# Nanobody substitutions against a Clostridium immunity protein

The target is an Immunity protein 30 domain-containing protein from Clostridium, and the sequence used here may represent a single domain of it.

Target sequence: MSFVEQIEVNRLAVLCGIFSKEELIKFLDKIIANLDEPPYEIIEASLVFNSNMQDALHILRDYFYRRNGDDLNIHKELLHIISDKYQANEININDSIYYLDNLMKEANLDNEITSIINYLSDGLYLAEQKIYGDLETIEDEFIKFILKY

The binder is a 124-residue nanobody (VHH), numbered sequentially along its chain rather than by an antibody convention.

Starting design: QVQLVESGGGLVQPGGSLRLSCAASGFKYVPLRMAWFRQAPGKEREGVSWLRVNSGSTTYVDSVKDRFTISRHNANNTVYLQMNMLKPEDTAIYYCAAATEYSKDKGAGGFDYWGQGTQVTVSS

Structure prediction before any mutation:
């Protein structure tokens, strides 16, 4: 995964709630410390991060668009991060679907992926409220989806 | 390397209790499901209790409902089987099993890792 793509993965991960603000700061600091000539956008984002996180995130987004990074690799990586955390039992199905819903709002995911996320999100809500379906069925469908990643 | 190690078996009088432990180690990820199976002499291995690790959902074969409880300790990947009101027909070798891949098969074929077994004998 390219350096530009890694920046976009971390930006979206924070926006989705998968990563903390502190994790993104550490990532930016690592870039600055490890490159001979860090991109000025990364330095600027790091400098303003604590006073205005929204401005920092916009700088990183603009940096990504100017470099024409590959969205497909980014979306797959974010799905993999969620899958890895679920399989490690760090997050449950509710957390996972919450992050998937946020990712769908923050990124232009493939229509098939968006359709599956909406199905799982609606299905989980209906089963939890005892309106329709059951939790075991939705858990099975979620597992079949997330293990692809 | 992946290991499942059962302990806690033994000889107990009818009506007594035992607690089996299954220590799991070496997994890259926490298994999706864990289960207890048992095999009585001359019989096929049968499922006793199943646990979905992430959700905590549990199921039991009818013959042990309200007597056996499967549970998992959060920090150490240890699964327990609390066996109360034991009967002579509960006499068997008890096996811990884990599934790391998705399967709807609740039988032995749905589980890819197995312990060595621990003997439970219910006798006067």
């Amino acid at each position: 995964m390219s350096f530009v793509e890694q920046i976009e993965v971390n930006r979206l991960a924070v926006l989705c709630g998968i990563f903390s603000k502190e994790e993104l700061i550490k990532f930016l600091d690592k870039i600055i410390a490890n490159l001979d000539e860090p991109p000025y956008e990364i330095i600027e984002a790091s400098l303003v991060f604590n006073s205005n996180m929204q401005d920092a995130l916009h700088i990183l987004r603009d940096y990504f668009y100017r470099r024409n990074g590959d969205d497909l690799n980014i979306h797959k990586e974010l799905l993999h991060i969620i899958s890895d955390k679920y399989q490690a039992n760090e997050i449950n199905i509710n957390d996972s679907i919450y992050y998937l819903d946020n990712l769908m709002k923050e990124a232009n995911l493939d229509n098939e992926i968006t359709s599956i996320i909406n199905y799982l999100s609606d299905g989980l809500y209906l089963a939890e409220q005892k309106i329709y379906g059951d939790l075991e069925t939705i858990e099975d469908e979620f597992i079949k989806f997330i293990l692809k990643y | 390397q992946v290991q499942l190690v059962e302990s806690g078996g033994g000889l107990v009088q009818p009506g007594g209790s035992l607690r089996l432990s299954c220590a799991a180690s070496g997994f890259k990820y926490v298994p999706l499901r864990m289960a207890w199976f048992r095999q009585a002499p001359g019989k096929e291995r049968e499922g006793v209790s199943w646990l979905r690790v992430n959700s905590g959902s549990t199921t039991y074969v009818d013959s042990v409902k309200d007597r056996f409880t499967i549970s998992r300790h959060n920090a150490n990947n240890t699964v327990y089987l609390q066996m109360n009101m034991l009967k002579p027909e509960d006499t068997a070798i008890y096996y811990c099993a884990a599934a790391t891949e998705y399967s709807k098969d609740k039988g032995a074929g749905g589980f890819d890792y197995w312990g060595q077994g621990t003997q439970v004998t219910v006798s006067s």

The site on the target has two parts. One comprises the helical residues D84, Y86, Q87 and A88, with N89 in the adjoining loop. The other is a helical stretch where acidic E136, E139 and D140 lie beside I143 and K144.

All structures and all changes in binding described here are computed, not measured. Each trial makes one substitution in the reference, meaning the best design so far, which is initially the starting design.

## Trial 1: Y102E

Binder Y102, in CDR3, rests against target D140, I143 and K144. Replacing it with glutamate sends predicted binding sharply down relative to the reference, and the substitution is dropped. The variant has no reliable modelled placement. Although glutamate could pair with K144, it probably suffers from facing acidic D140 and covering nonpolar I143 poorly.

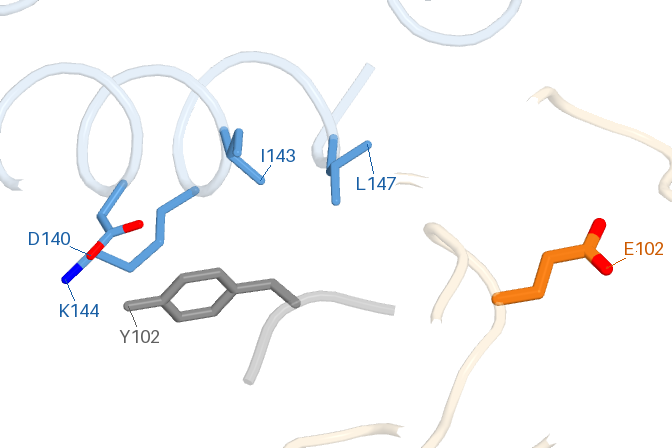
Y102E overlaid on the reference pose near target D140, I143 and K144, with the old side chain gray, the new one orange and target residues blue. Here and below, any dashes link polar atoms that lie close in one sampled model; the description keeps to bonds found in a majority of the models.

## Trial 2: S55H

Binder S55, in CDR2, forms a hydrogen bond with target E139. Introduced into the reference, S55H produces a large predicted loss in binding and is discarded. Its orientation on the target is uncertain. An imidazole ring can donate a hydrogen bond, but perhaps not from the tight spacing that suits a serine hydroxyl.

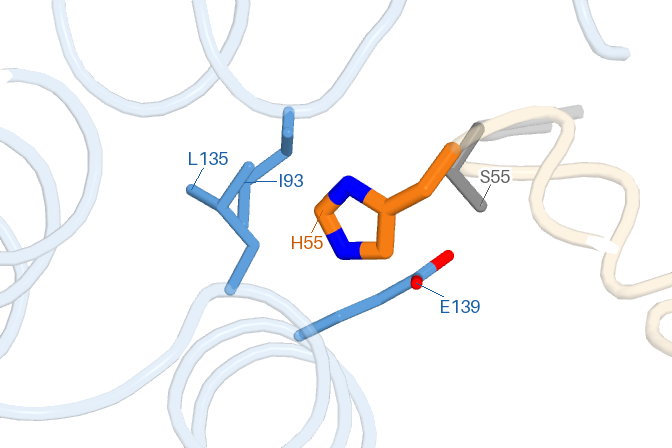
S55H overlaid on the reference pose near target I93, L135 and E139.

## Trial 3: S55K

Lysine now replaces the same serine, exchanging the hydroxyl that bonds to target E139 for a flexible, positively charged chain. The predicted interaction weakens greatly, so S55 stays. No dependable complex emerges. Opposite charges alone seem insufficient, possibly because lysine is too long for so close a partner.

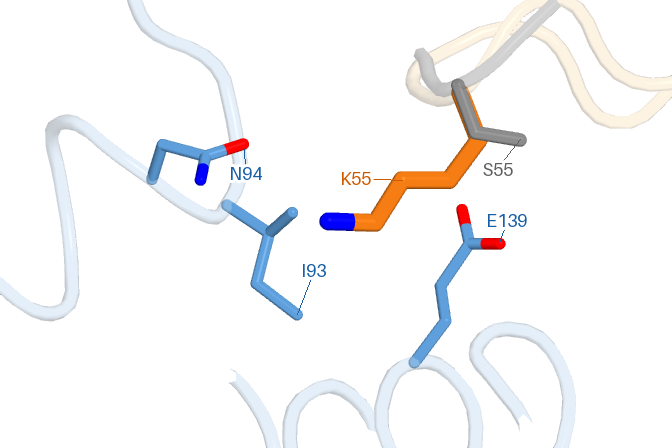
S55K overlaid on the reference pose near target I93, N94 and E139.

## Trial 4: S55Y

Tyrosine retains a hydroxyl like the one binder S55 offers to target E139, but mounts it on an aromatic ring. Carrying S55Y, the binder is predicted to be impaired, and the reference stands. The binding geometry is again unresolved. The ring would hold the hydroxyl much farther from the backbone, suggesting that reach matters as much as the chemical group.

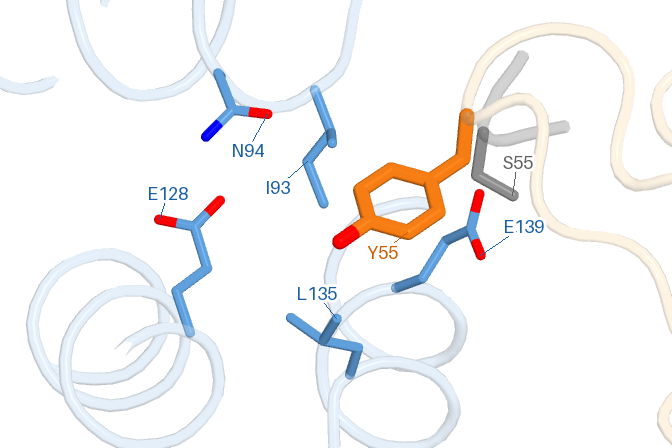
S55Y with target I93, L135 and E139 nearby.

## Trial 5: N54R

Binder N54, in CDR2, touches target Y86 and N92 and hydrogen-bonds to N89 and the backbone of I91. With arginine here, predicted binding goes up, and this variant becomes the reference.

R54 lies against target Y86 and Q87 and hydrogen-bonds to their backbone. Arginine is a good donor to carbonyl oxygens, which may explain the gain. It comes despite the loss of the asparagine's contacts and of a backbone hydrogen bond between binder V30 and target Q87.

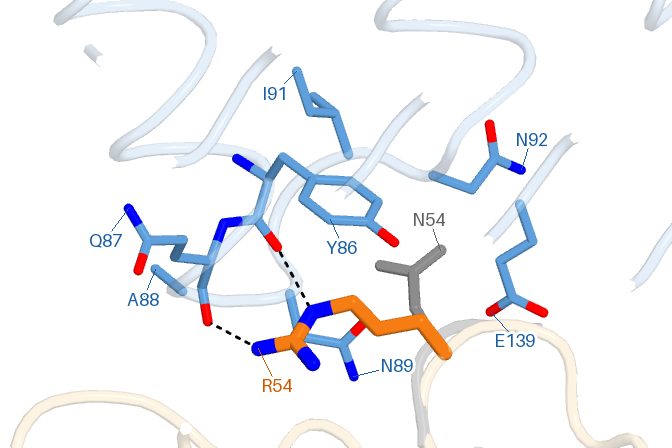
N54R among target Y86, Q87, N89, I91 and N92.

## Trial 6: R52W

Binder R52, in CDR2, lies along target E136 and forms salt bridges with E136, E139 and D140. Tryptophan in its place produces a large loss in computed binding and is rejected. The variant cannot be positioned with confidence. A rigid, neutral indole presumably leaves the clustered carboxylates without the countercharge that arginine supplies.

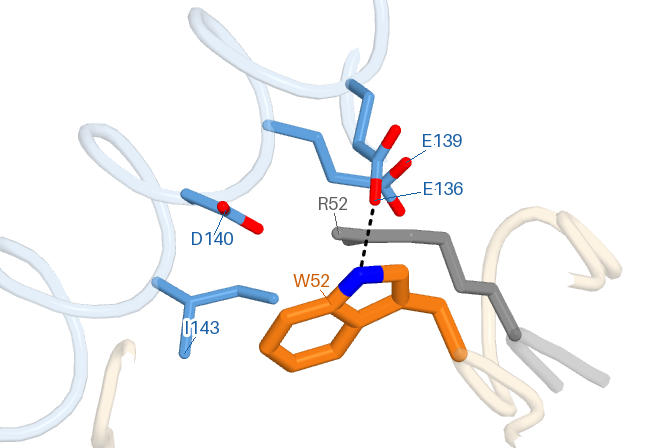
R52W beside target E136, E139, D140 and I143.

## Trial 7: L32F

Binder L32, in CDR1, only grazes target I143 and L147. Once phenylalanine is introduced, the predicted interaction weakens greatly, and leucine is retained. No trustworthy arrangement is found. A light contact need not mean spare room: the ring may crowd the target or disturb the binder's own loops.

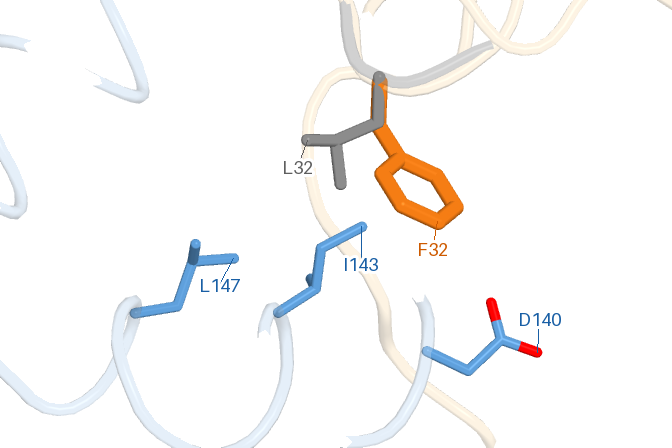
L32F overlaid on the reference pose near target D140, I143 and L147.

## Trial 8: Y102L

Leucine is the next replacement for binder Y102, which sits against target D140, I143 and K144. Carrying Y102L, the binder is improved in predicted binding, and the new reference contains both R54 and L102.

L102 touches the same target residues, so the contacts alone do not explain the gain. A compact nonpolar side chain may fit better against I143 and the hydrocarbon portion of K144. This would also agree with the poor result for glutamate.

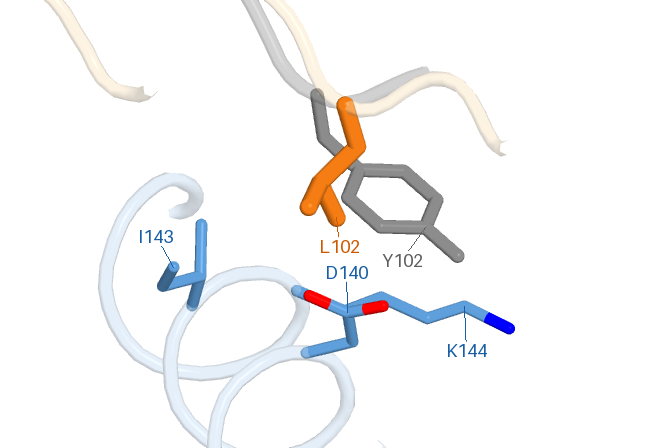
Y102L against target D140, I143 and K144.

## Trial 9: R54E

Binder R54 contacts target Y86 and Q87 and hydrogen-bonds to their backbone. Reversing its charge with glutamate sends predicted binding far down, so R54 is kept. The model gives no dependable placement. Unlike asparagine or arginine, charged glutamate cannot donate a side-chain hydrogen bond to a carbonyl, and target E139 may also repel it.

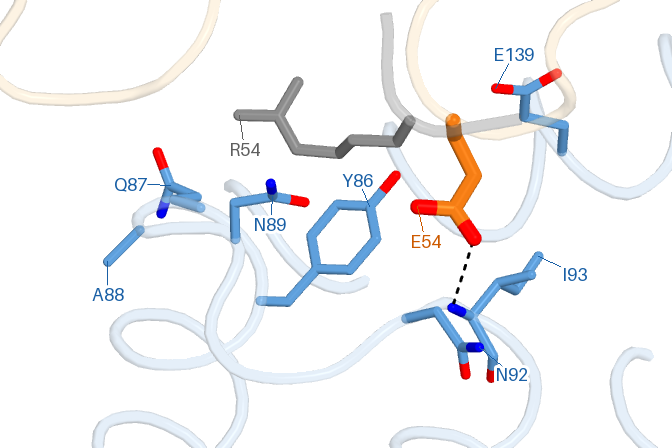
R54E near target Y86, Q87, N89 and E139.

## Trial 10: Y29R

Binder Y29, in CDR1, hydrogen-bonds to target D84 and lies across D84, Q87 and A88. Introduced into the reference, Y29R produces a large predicted loss and is set aside. How the variant would sit is unclear. Arginine could in principle pair with D84, but probably cannot reproduce the broad, rigid contact of the ring.

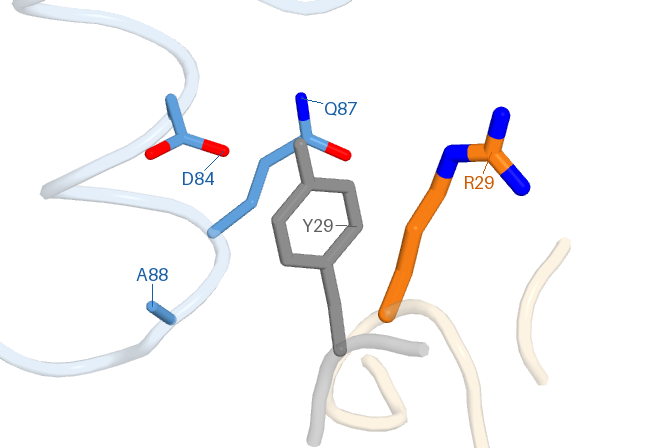
Y29R overlaid on the reference pose near target D84, Q87 and A88.

## Trial 11: L32F

In the reference containing R54 and L102, binder L32 sits against target I143. When phenylalanine is introduced in this setting, the predicted interaction again weakens greatly, and L32 remains. The complex is still poorly defined. The same result beside either Y102 or L102 suggests that the ring itself fits badly at position 32.

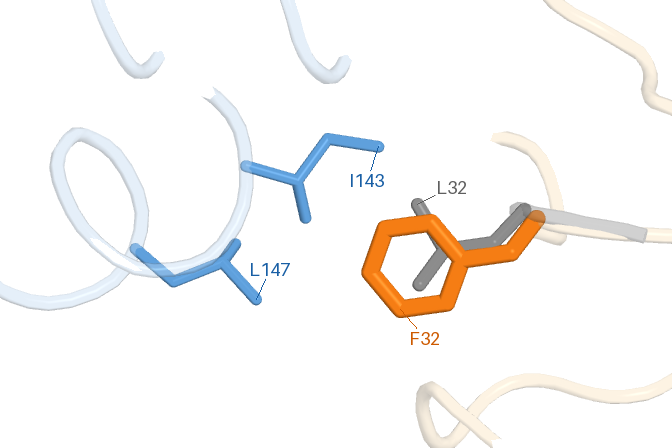
L32F beside target I143 and L147.

## Trial 12: S55K

Lysine is also retried at binder position 55, where serine still hydrogen-bonds to target E139. Carrying S55K, the binder is predicted to be impaired relative to the present reference, and serine is kept.

This time the modelled complex can be interpreted. K55 touches E139 but makes neither a hydrogen bond nor a salt bridge with it, consistent with a side chain that overreaches its partner. The backbone bond between binder V30 and target Q87 returns without offsetting the loss.

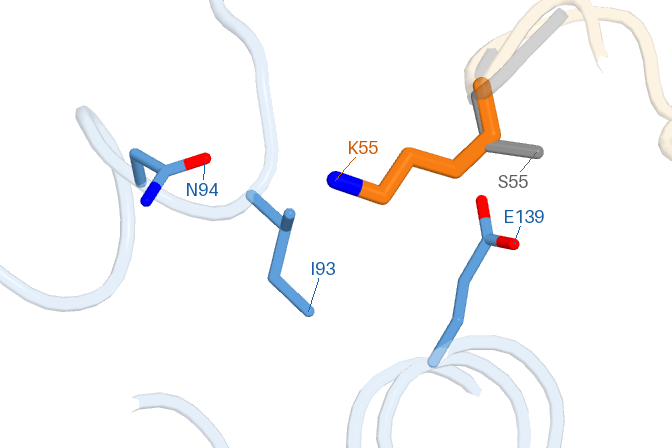
S55K with target I93, N94 and E139.

## Trial 13: R52N

Asparagine puts a short, neutral amide in place of binder R52, the salt-bridge partner of target E136, E139 and D140. Predicted binding falls steeply, and the reference is unchanged.

N52 makes only marginal contact with E139. The hydrogen bonds from binder S55 to target E139 and from binder S57 to target E136 also vanish, although binder V30 regains its backbone bond to target Q87. Arginine therefore appears both to attract the acidic helix and to hold neighboring CDR2 residues against it.

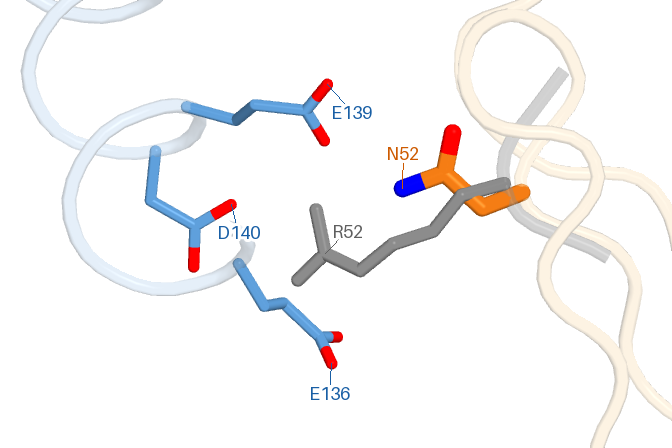
R52N facing target E136, E139 and D140.

## Trial 14: Y29V

Valine replaces binder Y29, whose side chain spans target D84, Q87 and A88 and hydrogen-bonds to D84. The substitution produces a large loss in predicted binding and is not carried forward. No well-defined complex results. Valine lacks both the reach and the hydroxyl, and together with Y29R this suggests that neither a hydrogen-bond donor nor a nonpolar surface suffices alone.

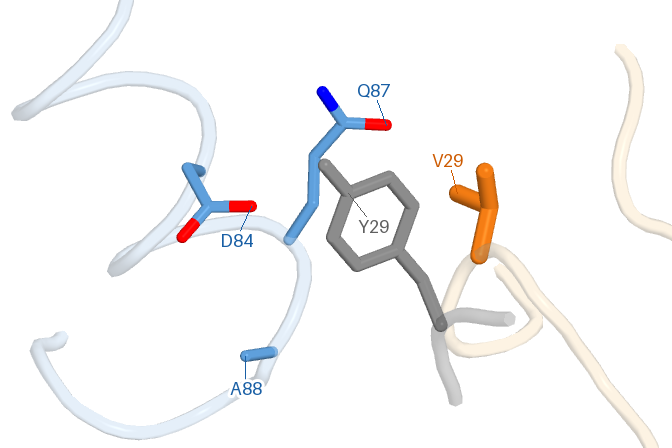
Y29V overlaid on the reference pose near target D84, Q87 and A88.

## Trial 15: R54H

Binder R54 rests against target Y86 and Q87 and bonds to the backbone of each. Once histidine is introduced, the predicted interaction strengthens, and the design with H54 and L102 becomes the reference.

H54 keeps the hydrogen bond to the Y86 backbone and lies against Y86 and N89. Binder V30 recovers its backbone bond with target Q87, and the backbone of binder S55 gains a bond to target E139. Histidine may provide the donor this position seems to need while letting the surrounding loops settle closer than arginine allows.

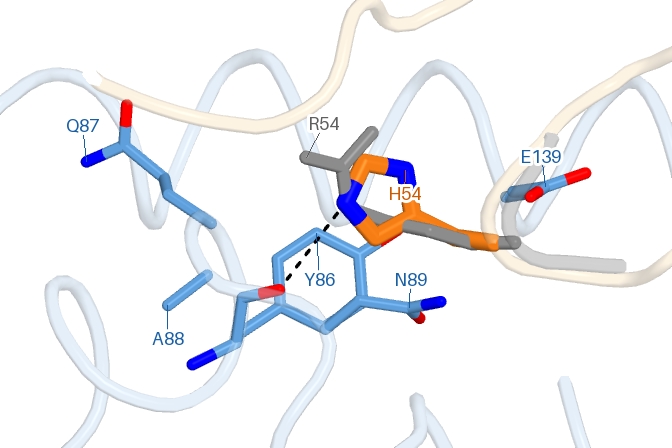
R54H among target Y86, Q87, N89 and E139.

## Trial 16: R52T

In the current reference, binder R52 touches target E136 and forms salt bridges with E139 and D140. Carrying threonine instead, the binder is severely impaired in predicted binding, so arginine stays. The variant's placement is unreliable. Threonine, like tryptophan and asparagine, is uncharged, which points to the lost salt bridges as a common cause.

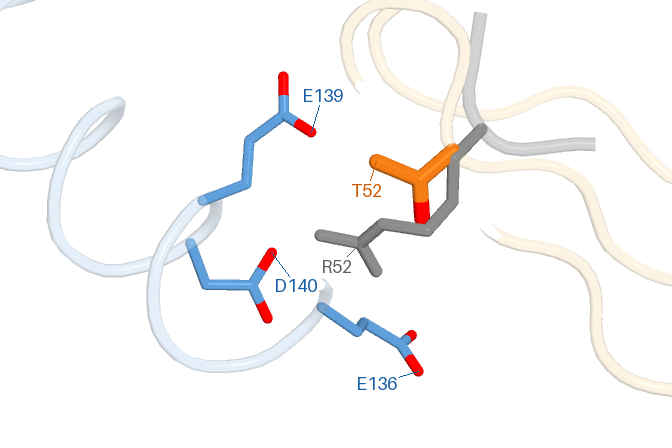
R52T facing target E136, E139 and D140.

## Trial 17: V53H

Binder V53, in CDR2, just brushes target N89. With histidine in its place, predicted binding goes down, and valine is retained.

H53 likewise makes little contact with N89, and the changes appear elsewhere. Binder H54 gains contact with target Q87 and a hydrogen bond to N89, while binder N74, in the framework, loses its hydrogen bond to N89. The larger side chain may shift its neighbors unfavorably, though these exchanges do not clearly account for the decline.

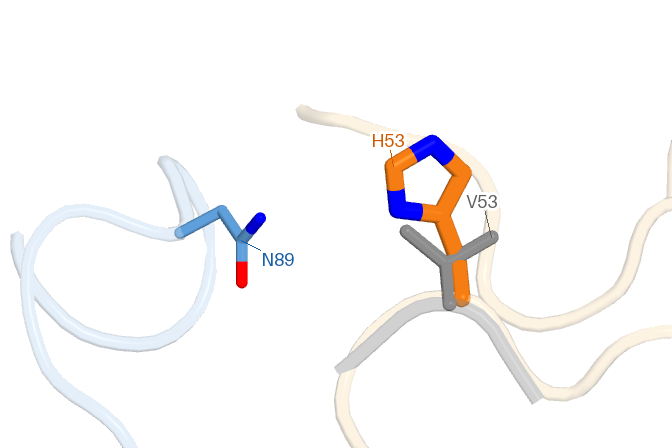
V53H beside target N89.

## The final design

The best design overall is the reference established in trial 15. It differs from the start by N54H, reached by way of arginine, and Y102L. Its predicted binding is far better than that of the starting design, and its interface is modelled with confidence.

Final sequence: QVQLVESGGGLVQPGGSLRLSCAASGFKYVPLRMAWFRQAPGKEREGVSWLRVHSGSTTYVDSVKDRFTISRHNANNTVYLQMNMLKPEDTAIYYCAAATELSKDKGAGGFDYWGQGTQVTVSS

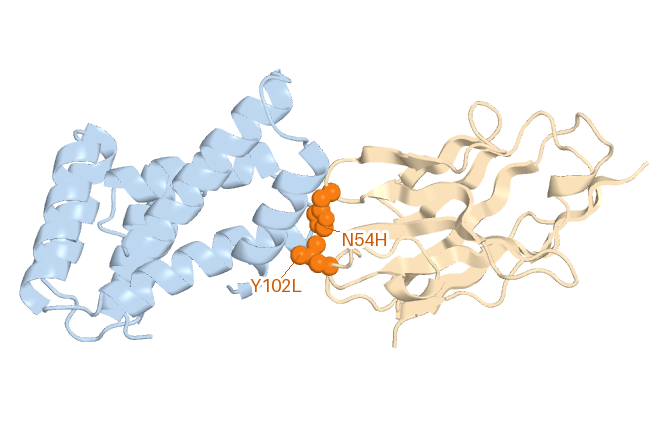
The whole final complex, with the target pale blue, the binder pale orange and the side chains that differ from the start as orange spheres.

## What this target wants from a binder

At the acidic helix, the predictions favor arginine at binder position 52, forming salt bridges with target E139 and D140, and serine at 55, hydrogen-bonding to E139. They disfavor neutral replacements at 52 and longer or bulkier side chains at 55, even a positively charged one.

Around target I143, they favor moderately sized nonpolar residues, with leucine at both binder positions 32 and 102. Phenylalanine at 32 and glutamate at 102 are to be avoided.

At the other part of the site, they favor tyrosine at binder position 29, covering target Q87 and A88 while bonding to D84, over arginine or valine. Binder position 54 appears to need a hydrogen-bond donor for the target backbone, with histidine best among those tried and glutamate strongly disfavored. Valine is preferred to histidine at 53. Binder V30 and N74 add hydrogen bonds to target Q87 and N89, respectively, although neither position was varied.